A minibinder for an Archangiaceae thioredoxin domain-containing protein

An arginine stood in the middle of the binding site, on a strand that offered a partner both a positive charge and backbone hydrogen bonds. Beside it, a helix presented a largely nonpolar surface. The target was a thioredoxin domain-containing protein from Archangiaceae, and the binder was a 93-residue miniprotein. Every structure and effect on binding described here came from computation, not experiment.

Target sequence: MSSKSSLDVSLTVLDPPGGWINAPVHVHDLHGRPVLLYFWTERFASSQSQFPRLQSLVREFIPRGLQVIGVHVPMKGQAPDQAMDTNDIEATVKRLGFHHPVAVDDCSIAQAYGVRGTPAYLVFDESLKLRLRVMGDESLEEVLRPLLERLTSAESTAGASAP

Starting binder: LPDYYSLNFTIDFDEDYIKSAKSSLRKKILNVRKAKKEFNKIADKDNLVPRKDALKVLKKYLGISAKEVDELSKKYGMSSILSFFLYYIFKKP

Co-folded model of the target and the binder:
């Protein structure tokens, strides 16, 4: 039971209760190229150093076929009426320079994908199967580079070519 | 270079993917799991491992030399064992 994570974690539903920032995503359009799903909170975003690194990495790999989706989750223990509204989250996304789609979650997406803390990085292959989930409290953007290189290599991404 | 490396992370692989993967990738993931168990035995209460001990485990279980660790640590400014695990798994054969 505990070792069957792949059976429960395919990218099949991504339906943010708070809507989308930048552009909506339709999951069926994601097939054929790898997906990085990145979970974050405003506390993590306030930490100033991590998002410039993430932004630089994303800008390098999107033209190489990587699809990137951010997921904003509420801070743990925050009451629903204390949570940032979508306008506040959108302002944060623009301030941080995120141009990729960002889903606004109420923790239901996080729970569906087994995310118990942020930052979290979930990597799906071109068939939308979850291959790797990493959660940590340190900046992981550059440590993901070898994985992203592998996922966007010609062997892994045959046919993925255009930004 | 850091005096200590951190184990404050989780890493989960898709088990069905591992079963269907080429034997080289499967072996790398299994070696990382063995290394993680060894790190858990030697980490302190804050999940930190002294650099000298971390170098021994990385070399013994993953074949990562002290020179490679130093190069990666300098390049990325890292203090987490997660970085070396991901490097090992996904570097070219």
């Amino acid at each position: 039971m505990s070792s069957k994570s792949s059976l429960d974690v395919s990218l099949t539903v991504l339906d943010p209760p708070g809507g989308w920032i930048n552009a909506p995503v339709h999951v069926h359009d994601l097939h054929g190229r790898p997906v990085l799903l990145y979970f974050w909170t405003e506390r993590f975003a306030s930490s100033q150093s991590q998002f410039p690194r993430l932004q630089s990495l994303v800008r390098e790999f999107i033209p190489r076929g990587l699809q990137v989706i951010g997921v904003h989750v509420p801070m743990k223990g925050q009451a629903p009426d204390q949570a940032m509204d979508t306008n506040d989250i959108e302002a944060t996304v623009k301030r941080l320079g995120f141009h990729h789609p960002v889903a606004v979650d109420d923790c239901s997406i996080a729970q569906a994908y087994g995310v118990r803390g942020t930052p979290a990085y979930l990597v799906f292959d071109e068939s939308l199967k979850l291959r790797l989930r990493v959660m940590g409290d340190e900046s992981l953007e550059e440590v993901l580079r070898p994985l992203l290189e592998r996922l966007t290599s010609a062997e892994s991404t045959a046919g993925a070519s255009a930004p | 270079l850091p005096d200590y490396y951190s184990l404050n992370f989780t890493i989960d692989f898709d088990e069905d993917y591992i079963k269907s993967a080429k034997s080289s990738l499967r072996k790398k993931i299994l070696n990382v799991r063995k290394a993680k168990k060894e790190f858990n035995k030697i980490a302190d209460k804050d999940n930190l491992v002294p650099r000298k001990d971390a170098l021994k485990v990385l070399k013994k279980y993953l074949g990562i030399s002290a020179k490679e660790v130093d190069e990666l640590s300098k390049k990325y400014g890292m203090s987490s064992i997660l970085s070396f695990f991901l490097y090992y798994i996904f570097k070219k054969p």

In the starting model, binder residues T10, D12 and D14 made backbone hydrogen bonds to target residues M135, R133 and R131. A binder helix carrying L82, S83, L86 and F90 lay against the target's helix. Each mutant was built from and compared with the reference, meaning the best design up to that point.

1. The first mutant was D12E+D14P+F90Y+K91E. The two aspartates had formed salt bridges with target R133 and R131, while F90 rested on target P146 and L147, and K91 grazed R150. The model suggested that these edits left affinity higher than before, and the mutant became the reference. E12 kept both bonds to R133 and reached target L7. P14 gave up the salt bridge and backbone hydrogen bond to lie against L7, L130 and R131. Y90 added R150, and E91 met P146. The pose also shifted, bringing binder L82 onto V143 and L86 onto L132. Broader packing may have outweighed the lost polar bonds, though no single edit could be credited.

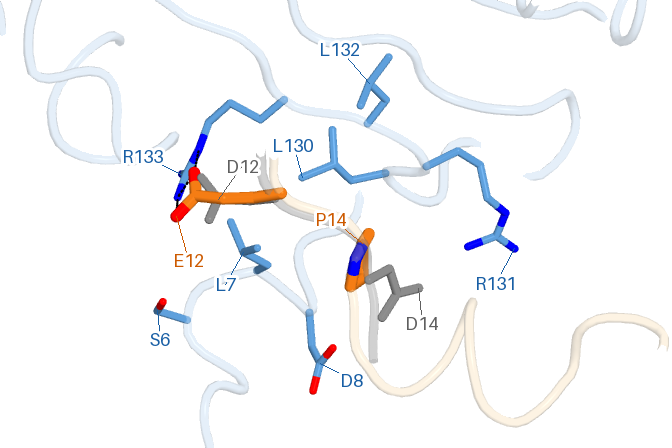
D12E and D14P near target L7, L130, R131 and R133, with old side chains gray, new ones orange and target residues blue. Throughout, dashed lines are the polar contacts of just the one model drawn; the text goes by what most predictions agree on, which may be fewer bonds.

2. N8H+Y17V changed a loop asparagine that skimmed target M135 and G136, and a helix tyrosine that leaned on R131. Once assessed, the binder was predicted to underperform the reference by a wide margin and was set aside. H8 brushed target G136, D137 and E138, and V17 still touched R131, so the contacts explained little. Valine may have covered the arginine less fully or suited the helix poorly.

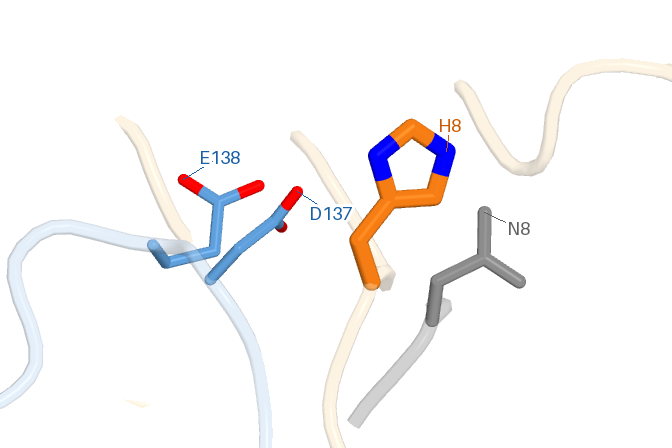
N8H beside target D137 and E138.

3. N8L+Y17Q replaced the same two residues, the asparagine near target M135 and G136 and the tyrosine on R131. The prediction flagged it as probably far looser than the reference. The binder could not be placed reliably, so no new contacts could be read. Two poor results without Y17 hinted that its ring mattered against the arginine, although N8 had changed both times.

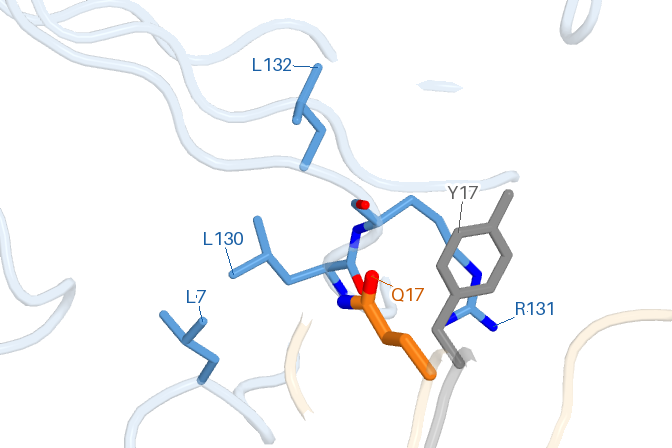
Y17Q, overlaid on the earlier design's pose, near target L7, L130, R131 and L132.

4. T10E+Y90F altered the strand threonine paired with target M135 and the tyrosine lying on P146, L147 and R150. Modelled affinity came out lower than before, so the reference stood. E10 kept the backbone bond, packed against M135 and gained a salt bridge to target R116, while F90 retained the tyrosine's partners. These contacts did not account for the decline. Threonine's preference for strands, or the tyrosine's hydroxyl, may have been worth more than the new charge pair.

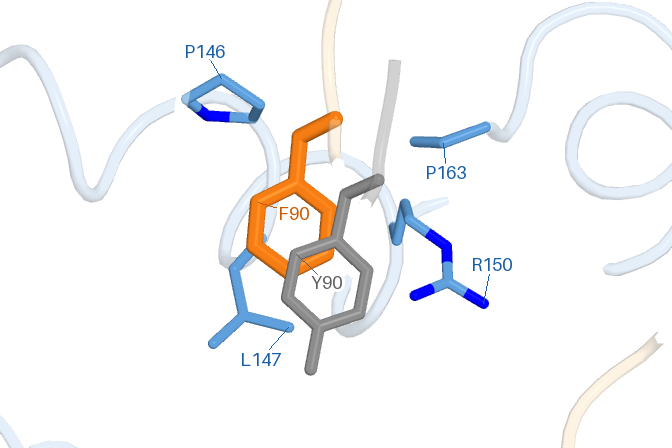
Y90F among target P146, L147, R150 and P163.

5. Y87W+Y90F exchanged two tyrosines on the binder helix, the first just reaching target P146 and the second covering P146, L147 and R150. On assessment, this binder was expected to outperform the reference, and both edits were carried forward. F90 held the same partners, and W87 had no lasting contact with the target. Tryptophan might have helped by supporting the binder's own fold, but it was never tested alone.

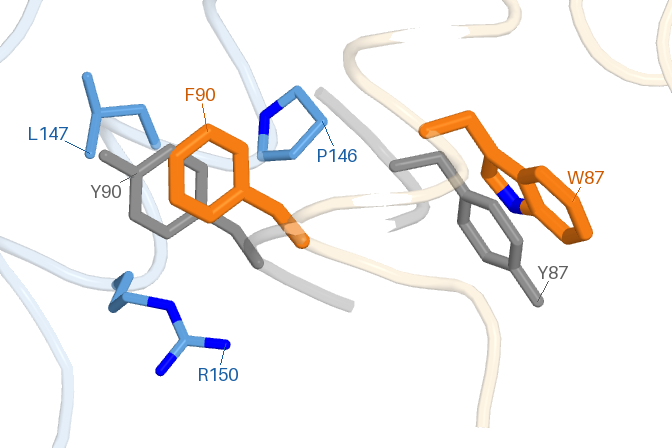
Y90F and Y87W near target P146, L147 and R150.

6. S6E+E12D changed a serine with no regular target partner and shortened the glutamate that bonded to R133 and touched L7. It was flagged in the model as probably much looser than the reference and was dropped. E6 found no partner either, and D12 preserved the glutamate's interactions, leaving the loss unexplained by contacts. The shorter acid may have fitted less comfortably, or the added charge may have disturbed the binder.

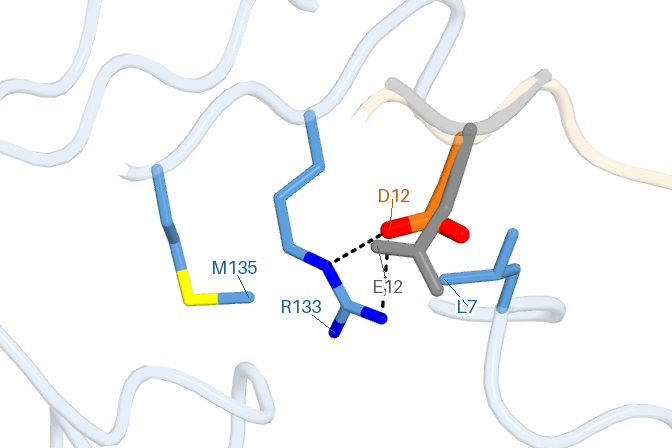
E12D beside target L7, R133 and M135.

7. The next mutant combined F9L+F13N+I89V+E91F. F9 had lightly touched target M135 and G136, F13 had sat on L132, and E91 on P146, while I89 made no consistent contact. The model suggested that affinity fell far below that of the reference. No dependable bound arrangement emerged. Putting polar asparagine against the target's leucine was a plausible cause, although the other edits could have contributed.

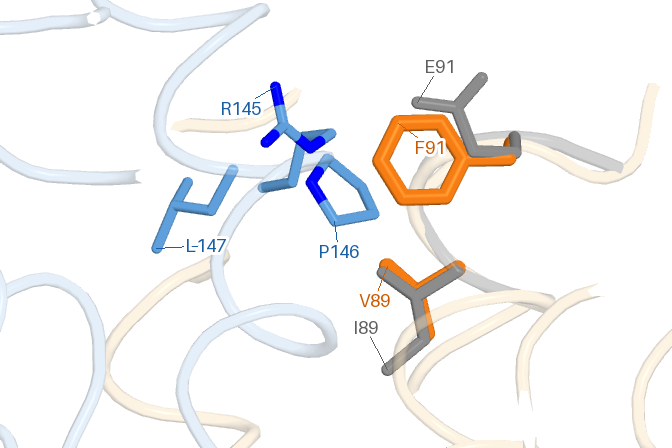
E91F and I89V, superimposed on the earlier design's pose, near target R145, P146 and L147.

8. E12L+F90I replaced the glutamate that engaged target R133 and L7, and the ring lying across P146, L147 and R150. The computed assessment had the binder badly underperforming the reference, with its position on the target uncertain. Leucine cannot form a salt bridge, and isoleucine lacks a broad, flat face, so both parts of the interface may have suffered.

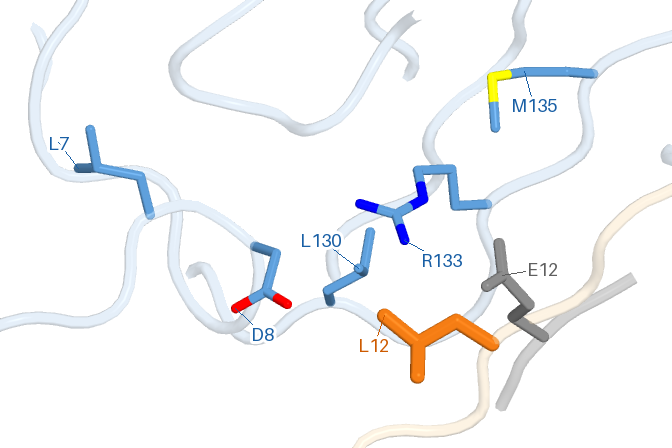
E12L near target L7, D8, R133 and M135.

9. S83Y+I89D edited the binder helix, where S83 grazed target V143 and I89 had no stable target contact. This pair was flagged as probably far looser than the reference, and the prediction settled on no clear pose. Tyrosine may have been too bulky for the gap between the helices. Alternatively, aspartate, which is charged and a poor helix former, may have unsettled the fold.

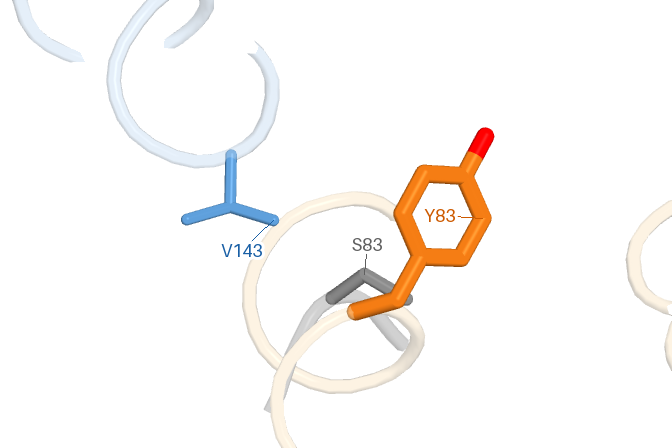
S83Y, placed on the earlier design's pose, beside target V143.

10. P14D+E15D restored aspartate where proline had rested on target L130 and R131, and shortened a neighboring glutamate that lacked a steady partner. Predicted affinity ended up much lower than before, and neither edit was kept. D14 regained the backbone bond to R131, touched L7 and R131, hydrogen-bonded to target S5 and formed a salt bridge with K129. Binder D16 also paired with K129, and D15 brushed S5. Polar groups must shed water to pair up, so these bonds may have returned less than proline's packing and rigidity.

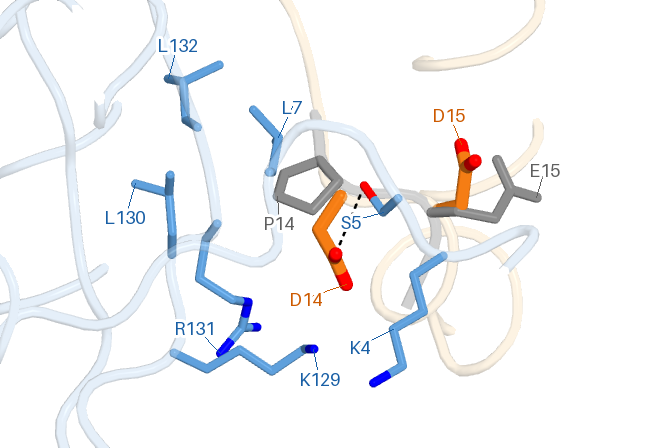
P14D and E15D near target S5, L7, K129 and R131.

11. In N8E+E12A+K22L+L82F, the main contacts involved were those of E12 with target R133 and L7. N8 had skimmed G136 and D137, L82 had lightly met V134 and L140, and K22 had no persistent contact. When assessed, the binder was predicted to fall far short of the reference and had no trustworthy pose. Losing the salt bridge to R133 was one likely cost, and a larger side chain at position 82 may have added crowding.

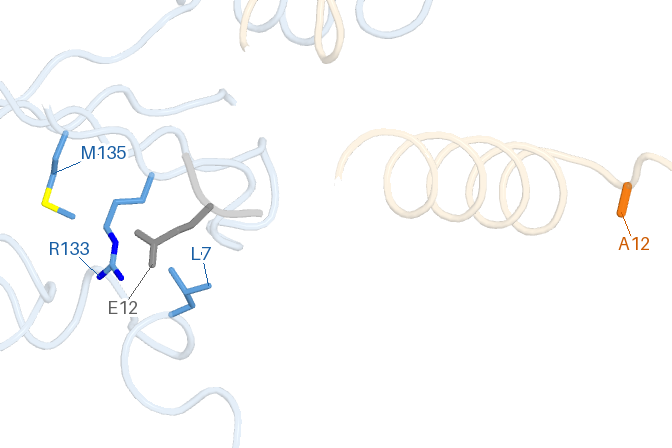
E12A, overlaid on the earlier design's pose, beside target L7, R133 and M135.

12. F9D+I11T changed the binder's pairing strand, where F9 lay at the edge of target M135 and G136, and I11 nestled against L132 and V134. The calculation flagged it as probably much looser than the reference and left its placement unresolved. Threonine would offer less nonpolar surface to those target side chains, and aspartate may have weakened the strand itself.

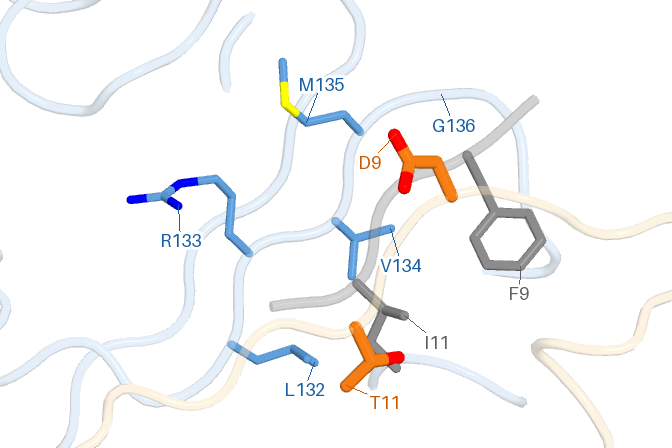
I11T and F9D along target L132, R133, V134, M135 and G136.

13. E15V+L82E replaced a glutamate without a regular target contact and the leucine that just reached V134 and L140. The model suggested that the pair left affinity far lower, so the reference stayed. With no reliable complex to inspect, a reasonable inference was that glutamate's charge suited this hydrophobic patch poorly.

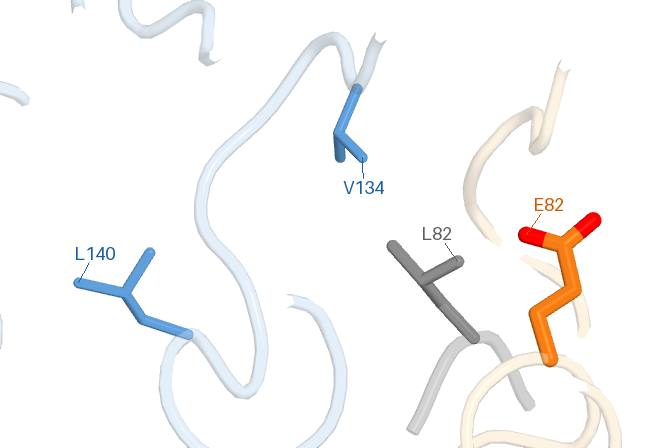
L82E beside target V134 and L140.

14. Y76P+F90Y changed a loop tyrosine that had no steady hold on the target in the reference, and added a hydroxyl to the ring on P146, L147 and R150. The binder was computed to outperform the reference and took its place. P76 lightly touched target E142, and Y90 kept the same partners. Proline may have stiffened the loop, or the hydroxyl may have suited the polar surroundings of R150, but the contacts did not settle the question.

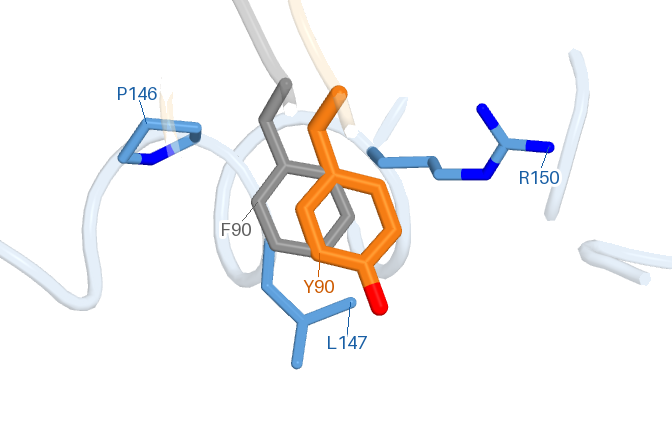
F90Y against target P146, L147 and R150.

15. F9R+S20F altered two residues with only glancing contacts, F9 with target M135 and G136, and S20 with P163. It was flagged as probably far looser than the reference, and no convincing pose was predicted. Every mutant that replaced F9 had fared badly, which suggested a structural role for the ring, although other edits always came with it.

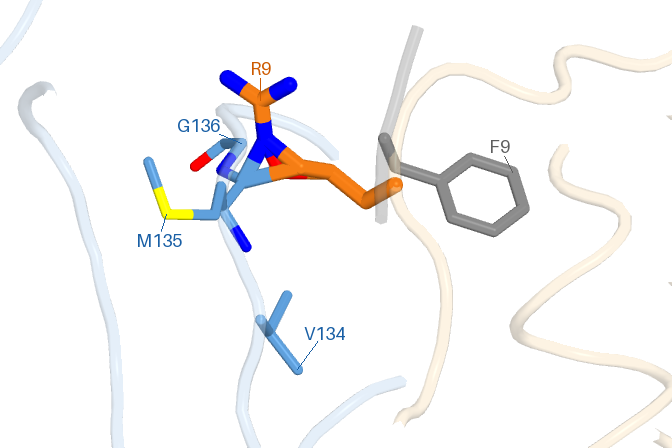
F9R near target V134, M135 and G136.

The best design overall was mutant 14, which carried D12E+D14P+Y76P+Y87W+F90Y+K91E relative to the start. It was predicted to bind far better than the starting binder, and its interface was modelled with confidence.

Final binder: LPDYYSLNFTIEFPEDYIKSAKSSLRKKILNVRKAKKEFNKIADKDNLVPRKDALKVLKKYLGISAKEVDELSKKPGMSSILSFFLWYIYEKP

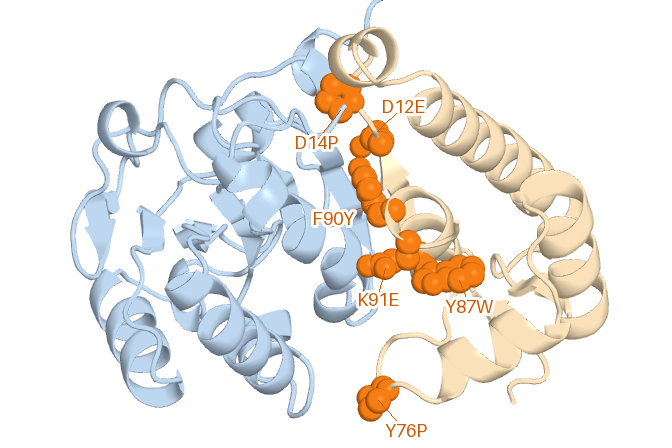
The whole final complex, with the target pale blue, the binder pale orange and side chains that differ from the start as orange spheres.

The predictions favored a binder strand paired with target M135 and R133 through the backbones of T10 and E12, with the glutamate also forming a salt bridge to R133. Around it, they favored hydrophobic I11 and F13 over the target's L132 and V134 patch, P14 against L7, L130 and R131, and aromatic Y17 on R131. On the binder helix, the preferred arrangement had nonpolar L82 and L86 and small S83 around target V143, with an aromatic ring at position 90 across P146, L147 and R150.

Since edits always came in groups, the cautions remained inferences. The predictions argued against removing the acid at binder position 12, replacing F9 or Y17, putting polar residues at 11, 13 or 82, and enlarging 83. Extra salt bridges at the rim of the site were not enough to improve predicted binding.